The target is LpqV, a protein from the Mycobacteriaceae; the sequence used here may represent just one domain of it.

Target sequence: MTTAVGAPAESTEDDYFQACMAARTWMEQRGDDLRVQIEPYLAMVQSTQSAGPATFGAPWSELSAGQQSAVIVAVEAAADRMCG

The binder is a nanobody of 125 residues, and both chains are numbered sequentially, with no antibody numbering scheme.

Starting design: QVQLVESGGGSVQAGGSLRLSCAASGSISSLNSVGWFRQAPGKEREGVAALFVAKDFAYYANSVKGRFTVSLDNAKNTVYLQMNSLKPEDTALYYCAAVYRRGFGRLREDWYDYWGQGTQVTVSA

In silico complex, binder last:
Amino acid sequence: MTTAVGAPAESTEDDYFQACMAARTWMEQRGDDLRVQIEPYLAMVQSTQSAGPATFGAPWSELSAGQQSAVIVAVEAAADRMCG
Amino acid sequence: QVQLVESGGGSVQAGGSLRLSCAASGSISSLNSVGWFRQAPGKEREGVAALFVAKDFAYYANSVKGRFTVSLDNAKNTVYLQMNSLKPEDTALYYCAAVYRRGFGRLREDWYDYWGQGTQVTVSA
């Protein structure tokens, strides 16, 4: 599990949902076992530094520690198909 | 099963702060989520913030982004809502709610099974 944070996770509900759905969409394109895709996905979003919904509209490095933790929670939820 | 009691409501002027408390009769660590909802006169009850206890994840409605913070004190079996930079639009009866059912229910009131009585927050201009 790729993580750079130890802060409690926090985000808006909308940011969380969008990040979760972005992760789930990406993972589902690669097969039915979404959990094997957590590490590749996190590595990708952390390295690409895109400002899309996967990382709350900002590059990974610009997120607070709590927001980084929330992205990881969202990706784990996506792998469990629990985006809500 | 769990009983919830809100406290800490009151009247403040815009820009002020209040901290609401939600004391639980049972262990909060056994709950899936604890949420804060509010209902202004003539409006539907809306979700404000919640703690997804199993994931230690706090999340918020856009309208309170950056102003409200949810926290948990396990020793006191109490969830707090710290409300800063209060606006007249925050005037409402605030409810604490809880659910044992696993899963992420977002800020939907129909996800939550147990409710407190509410505590009034009034923010004057």

The site on LpqV includes a strand from Ala9 to Thr12, helical residues such as Glu13, Tyr16, Phe17, Ala70, Val73 and Glu76, and the loop ending at Gly84. In the starting design, the binder's CDR2 and adjoining framework form backbone hydrogen bonds along the strand, while CDR3 reaches the target's Glu13, Tyr16, Phe17 and Gly84. All structures and binding outcomes are computed, not measured, and may be mistaken.

## Round 1: F57H

The binder's Phe57, in CDR2, rests against the target's Ala9, Glu10, Tyr16, Ala70 and Val73. Predicted binding for the F57H variant shows a large loss relative to the starting design. No reliable complex emerges. Histidine is smaller and more polar than phenylalanine, and probably suits this largely nonpolar patch poorly.

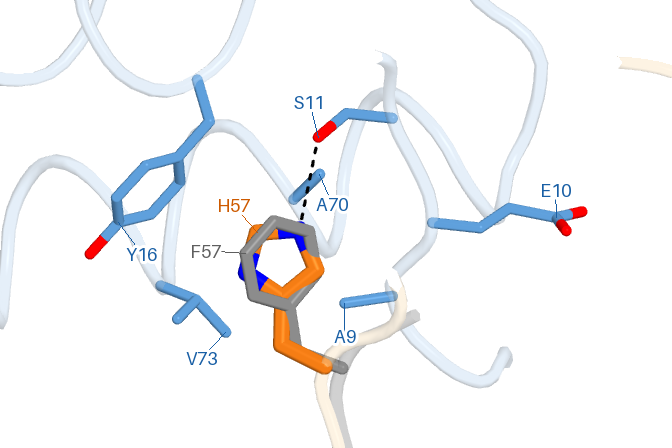
F57H beside the target's Ala9, Tyr16, Ala70 and Val73, with the old side chain gray, the new one orange and target residues blue. In every panel, a dashed line is a polar contact in that particular model; only those that persist from model to model count as bonds in the text.

## Round 2: F104V

Phe104, in CDR3, leans on the target's Tyr16. With F104V, the starting design is predicted to be outperformed, and the variant becomes the current lead. Val104 keeps the Tyr16 contact, although the binder's Asp56 loses its backbone hydrogen bond to the target's Ala9. A compact hydrophobic side chain may fit here more comfortably than a large ring.

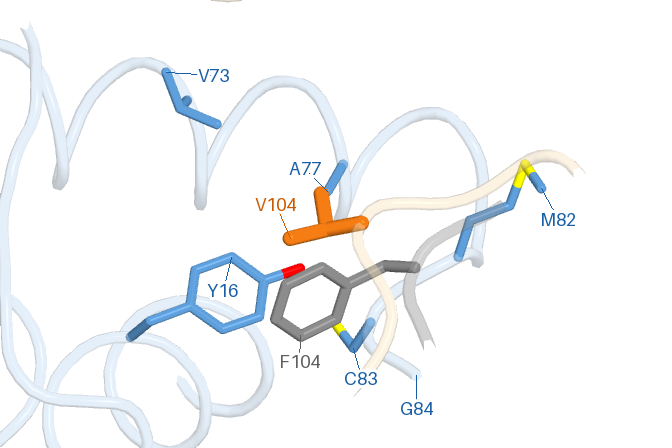
F104V with the target's Tyr16, Val73, Ala77 and Met82.

## Round 3: D56A

Asp56, in CDR2, now only grazes the target's Pro8 and Ala9. If the binder takes on D56A, its engagement with LpqV is expected to improve, so the current lead now carries F104V and D56A. Ala56 just brushes Ala9, and the contacts do not explain the gain. Removing a negative charge may help against an acidic site.

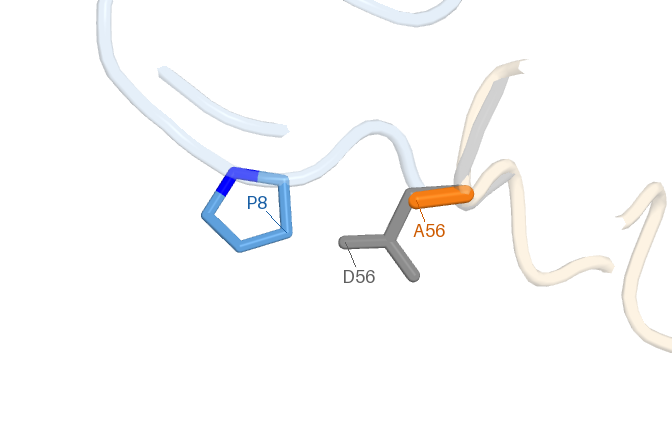
D56A near the target's Pro8.

## Round 4: A56D, V104F and W111F

A56D and V104F restore the starting residues at positions that graze the target's Ala9 and touch its Tyr16. W111F shrinks a CDR3 tryptophan that lies against the target's Gly84. This variant is dropped, with far weaker predicted binding. Asp56 and Phe104 resume their earlier contacts, while Phe111 has no steady partner. Undoing two favorable changes probably contributes, so the cost of W111F alone is unknown.

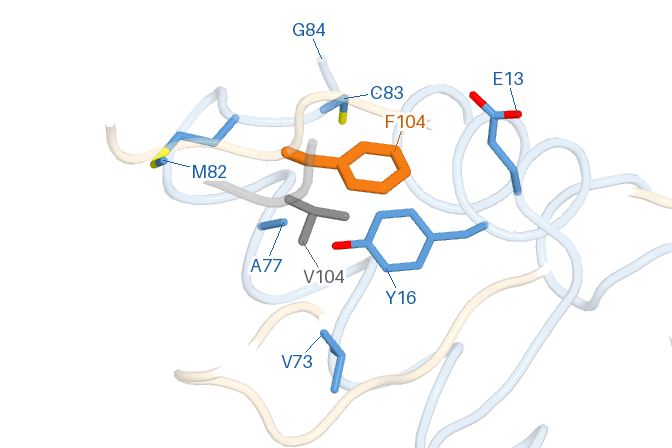
V104F with the target's Glu13, Tyr16, Met82 and Gly84.

## Round 5: V104P

The binder's Val104 contacts the target's Tyr16. For V104P, the computed result is a large loss in binding against the current lead. The variant has no dependable docking position. Proline is also compact and nonpolar, but it restricts the backbone and lacks an amide hydrogen, which may distort CDR3.

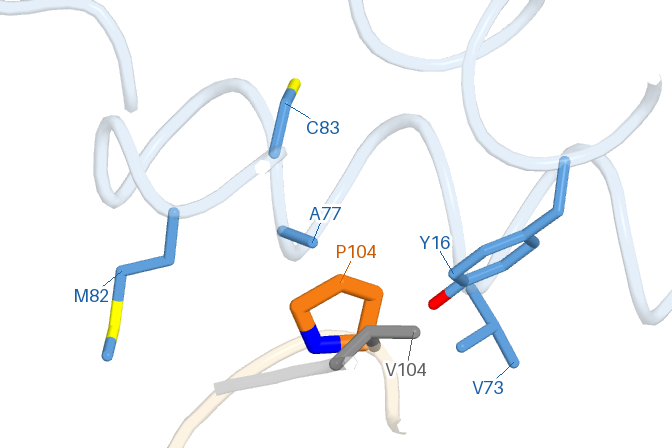
V104P with the target's Tyr16, Val73, Ala77 and Met82.

## Round 6: Y100D

Tyr100, in CDR3, makes no consistent contact with LpqV. If Y100D goes ahead, the current lead is predicted to remain by far the better binder. The variant cannot be placed with confidence, and no lost contact accounts for this. The tyrosine may support the loop's shape, or the added negative charge may be unwelcome.

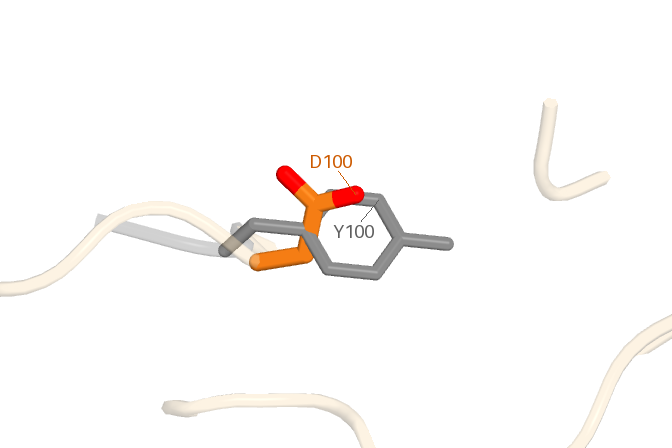
Y100D laid onto the earlier design's pose, with no target residue close enough to draw.

## Round 7: F57L, A58G and Y59R

These changes replace a stretch of CDR2. Phe57 covers the patch around the target's Tyr16 and Val73, Ala58 forms backbone hydrogen bonds with its Ala9 and Ser11, and Tyr59 lies against its Glu13. With all three, engagement is expected to be severely impaired. No convincing complex forms in the model. Leucine removes the ring and glycine may loosen the backbone pairing, but no single change can be blamed.

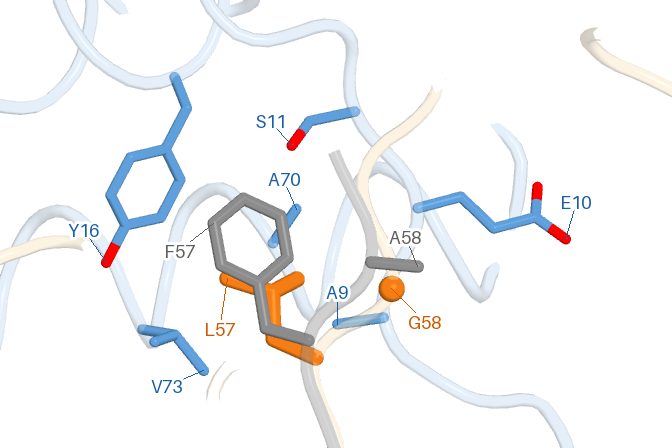
F57L and A58G with the target's Ala9, Ser11, Tyr16 and Val73.

## Round 8: Y59I

The binder's Tyr59 rests on the target's Glu13. The Y59I variant is set aside, as it is predicted to bind less well. Ile59 still touches Glu13, and the binder's Tyr60 and Arg106 gain contacts with the target's Glu10 and Tyr16, respectively. However, the binder's Lys55 loses both its packing against the target's Val73 and its salt bridge to Glu76, which suggests an unfavorable shift of CDR2.

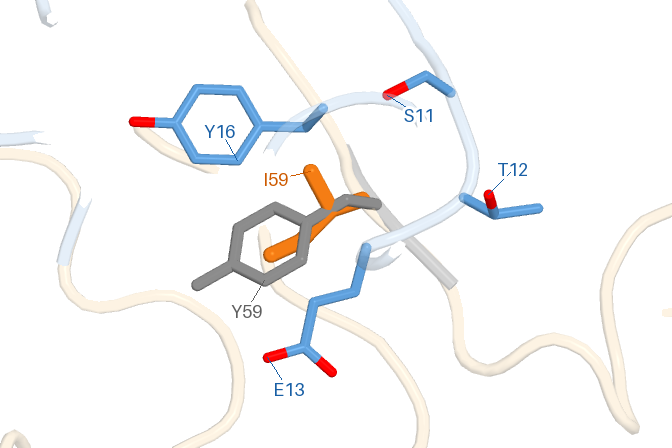
Y59I with the target's Ser11, Thr12, Glu13 and Tyr16.

## Round 9: Y59L

Leucine now replaces the same Tyr59 beside the target's Glu13. Modelled binding for Y59L shows a large loss relative to the current lead. Leu59 touches Glu13 and Tyr16, and the binder's Asn62 gains a hydrogen bond to the target's Thr12 and packing against Asp14, but its Lys55 again leaves Val73. Added contacts need not mean a better design. Both isoleucine and leucine offer only hydrocarbon, probably a poor neighbor for a glutamate.

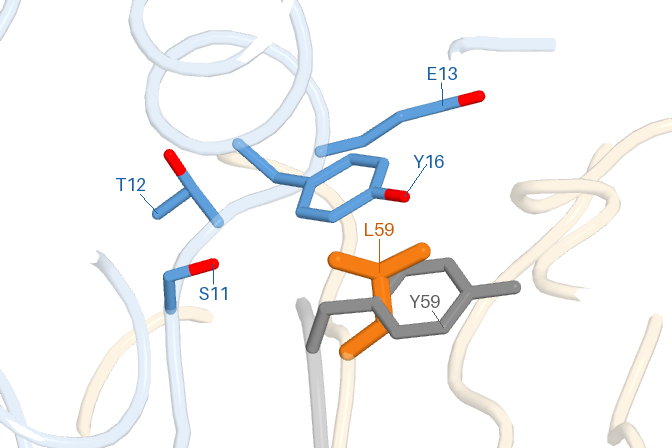
Y59L with the target's Ser11, Thr12, Glu13 and Tyr16.

## Round 10: L107K

Leu107, in CDR3, packs against the target's Glu13 and hydrogen-bonds to it through the backbone. Set against L107K, the current lead is expected to bind much better. The variant's placement is uncertain. Although lysine could in principle pair with the glutamate, leucine's nonpolar bulk may be needed to hold this backbone in position.

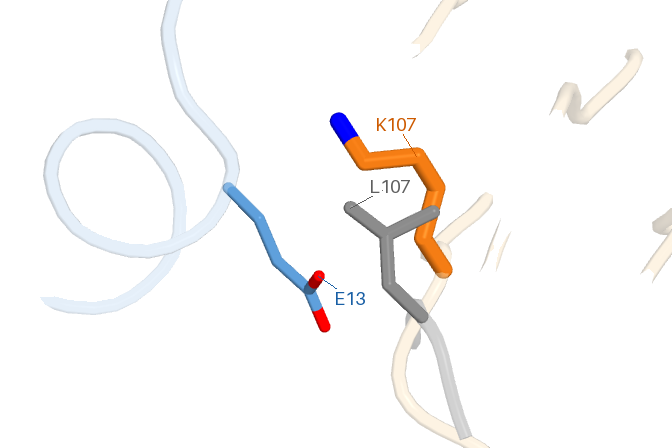
L107K beside the target's Glu13.

## Round 11: V104T

V104T swaps a methyl group for a hydroxyl on the binder's Val104, which touches the target's Tyr16. The change is predicted to impair engagement greatly. No trustworthy bound arrangement is found. Because threonine and valine have nearly the same shape, the likely problem is polarity: burying a hydroxyl is costly unless it finds a partner.

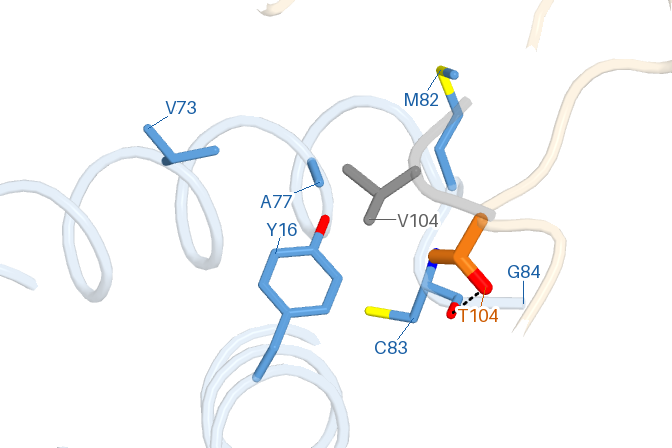
V104T with the target's Tyr16, Val73, Ala77 and Met82.

## Round 12: F57Y

F57Y adds a hydroxyl to the binder's Phe57, the ring lying among the target's Ala9, Glu10, Tyr16, Ala70 and Val73. The variant is dropped, with much poorer computed binding. Tyr57 keeps all those contacts and adds a hydrogen bond to the target's Ser11, so the contacts alone do not explain the loss. The new bond may fail to repay the cost of removing the hydroxyl from water.

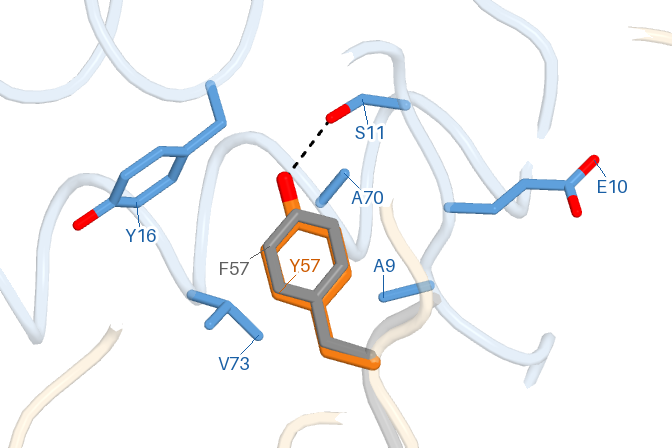
F57Y with the target's Ser11, Tyr16, Ala70 and Val73.

## Round 13: R102P

Arg102, in CDR3, makes only glancing contact with the target's Met82. Predicted binding for R102P falls far below that of the current lead. The model settles on no reliable complex. So slight a contact is unlikely to explain this; proline more probably bends the loop that presents the binder's Val104, Arg106 and Leu107.

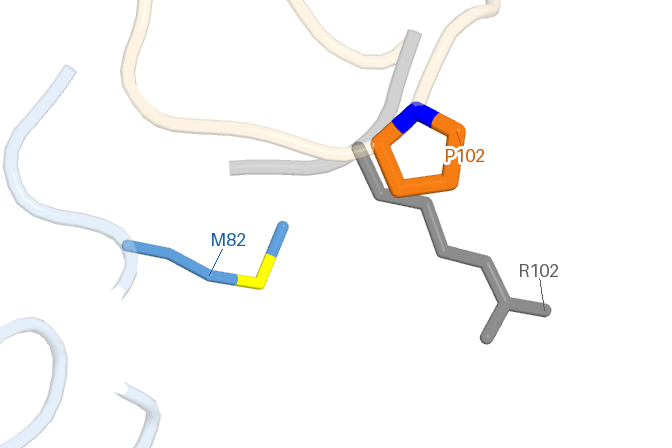
R102P laid onto the earlier design's pose, near the target's Met82.

## Round 14: R106G

Arg106, in CDR3, forms a salt bridge with the target's Glu13 and lies against its Phe17 and Gly84. If R106G is made, the current lead is expected to stay far ahead as a binder. The variant docks without confidence. Glycine removes both the charge and the packing surface, and may also make the loop more flexible.

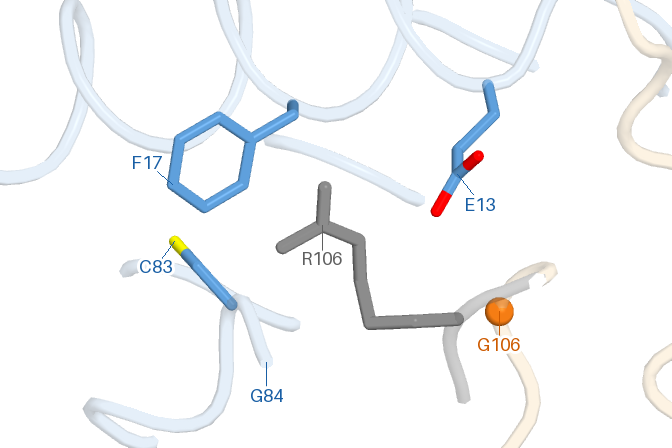
R106G laid onto the earlier design's pose, with the target's Glu13, Phe17 and Gly84.

## Round 15: F57W

F57W enlarges the binder's Phe57, which sits between the target's strand and its Tyr16, Ala70 and Val73. Engagement is predicted to suffer greatly, and no credible binding position emerges. Tryptophan may be too bulky for this space. Like histidine and tyrosine, it also brings a polar group to a patch that seems to prefer a plain hydrocarbon ring.

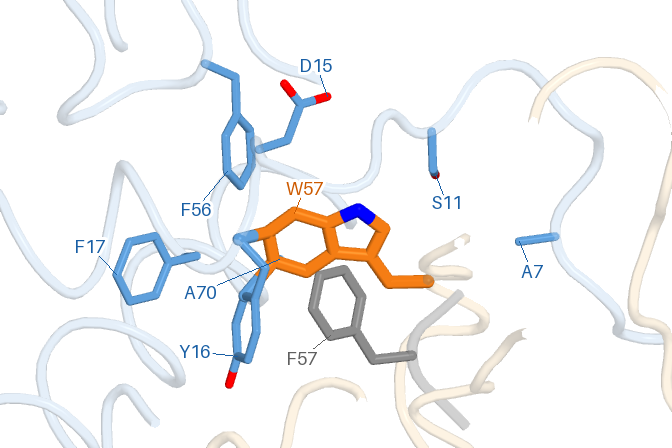
F57W with the target's Ser11, Tyr16, Phe17 and Ala70.

## Round 16: K55T, F57H and Y59N

In CDR2, Lys55 touches the target's Val73 and pairs with its Glu76, Phe57 covers the patch around its Tyr16, and Tyr59 meets its Glu13. The variant with K55T, F57H and Y59N is discarded, its predicted binding far weaker. It has no well-defined place on the target. F57H was already damaging alone, so this round says little about the other two changes.

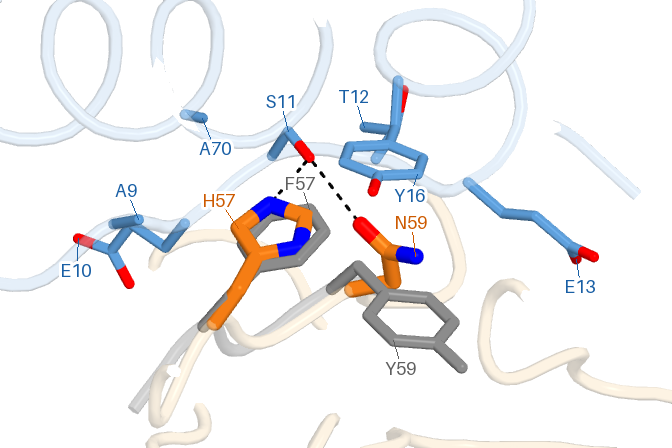
F57H and Y59N with the target's Ala9, Glu13, Tyr16 and Ala70.

## Round 17: R106N

The binder's Arg106 pairs with the target's Glu13 and reaches its Phe17 and Gly84. For R106N, the computed outcome is a large loss in binding relative to the current lead. Again the complex is unreliable. Asparagine is polar but short and neutral, so, taken with R106G, the result suggests a need for arginine's reach, its charge or both.

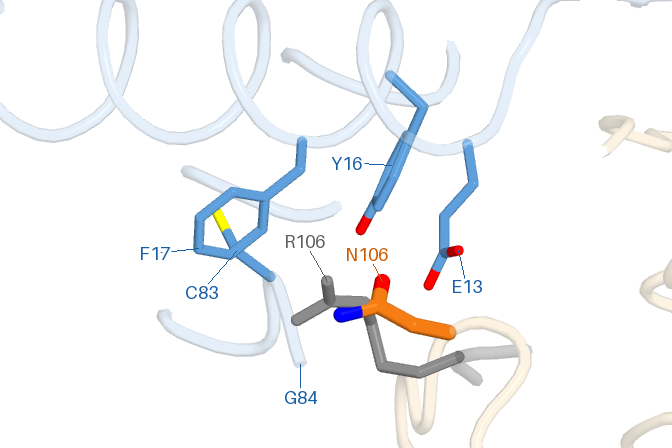
R106N laid onto the earlier design's pose, with the target's Glu13, Phe17 and Gly84.

## Round 18: A58V

The binder's Ala58 forms backbone hydrogen bonds with the target's Ala9 and Ser11. If A58V goes ahead, the current lead is predicted to remain much the stronger binder. The variant cannot be positioned reliably. Valine normally suits strands, so the cause is unclear, although its branching right beside the backbone may crowd this particular pairing.

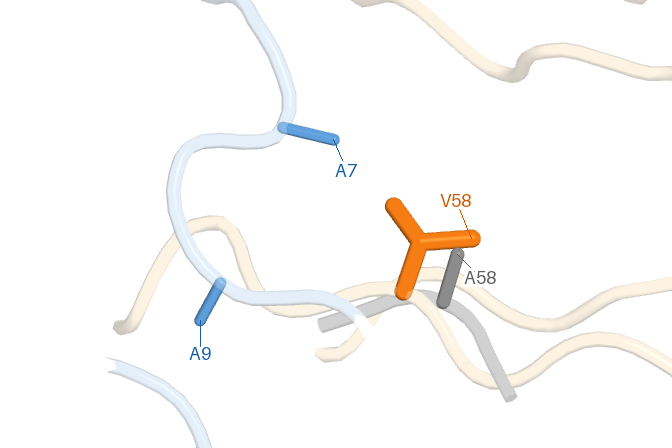
A58V near the target's Ala7 and Ala9.

## Round 19: F52I, A58R and Y59K

In CDR2, Phe52 skims the target's Val73, Ala58 pairs with the backbone of its Ala9 and Ser11, and Tyr59 rests on its Glu13. If the binder takes on F52I, A58R and Y59K, its engagement is expected to improve, and all three are carried forward.

Ile52 has no steady target contact, Arg58 preserves the backbone bonds, and the binder's Lys55 no longer touches Val73. Lys59 packs against the target's Glu13 and Tyr16 and forms a salt bridge with Glu13. Lysine plausibly offers both a hydrocarbon stem for packing and the charged tip that isoleucine and leucine lack, but none of these changes is tested alone.

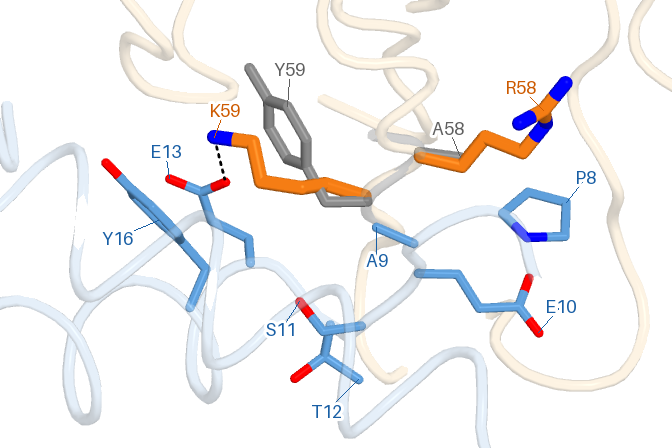
A58R and Y59K with the target's Ala9, Ser11, Glu13 and Tyr16.

## What LpqV wants from a binder

The best design overall carries F52I, D56A, A58R, Y59K and F104V. It is predicted to bind far better than the starting design, with a confidently modelled interface.

Final design: QVQLVESGGGSVQAGGSLRLSCAASGSISSLNSVGWFRQAPGKEREGVAALIVAKAFRKYANSVKGRFTVSLDNAKNTVYLQMNSLKPEDTALYYCAAVYRRGVGRLREDWYDYWGQGTQVTVSA

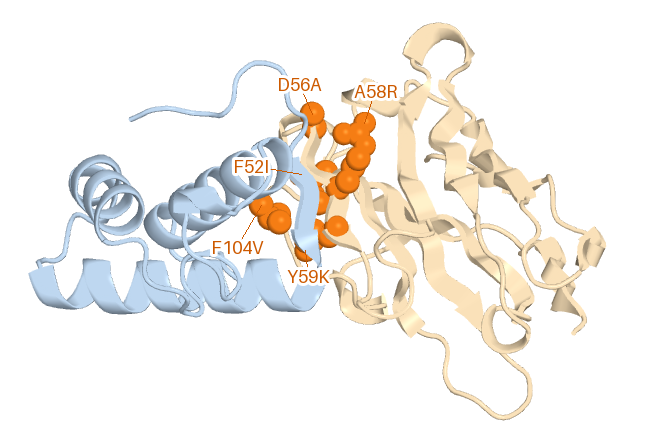
The final complex, with the target pale blue, the binder pale orange and side chains that differ from the start as orange spheres.

The predictions favor a binder that pairs its backbone with the target's strand. Binder position 58 bonds to Ala9 and Ser11, and accommodates alanine or, in combination, arginine. The binder's Tyr60 extends the pairing to Ser11 and Glu13, while its Asn62 and Lys65 meet the target's Thr12, and Asn62 also bonds to Asp14.

Around the target's Tyr16, the favored side chains are nonpolar and closely sized: phenylalanine at binder position 57 and valine at 104. The target's Glu13 is best served by the binder's Arg106 for a salt bridge, Leu107 for packing and a backbone bond, and probably Lys59 for a further salt bridge. At the edge, the binder's Lys55 pairs with the target's Glu76, and alanine is preferred to aspartate at binder position 56.

In the binder, the predictions argue against histidine, tyrosine or tryptophan at 57, valine at 58, isoleucine or leucine at 59, threonine at 104, short neutral residues at 106 and lysine at 107. They also disfavor aspartate at 100 and proline at 102 or 104, which suggests that the shape of CDR3 matters even where it makes little direct contact with LpqV.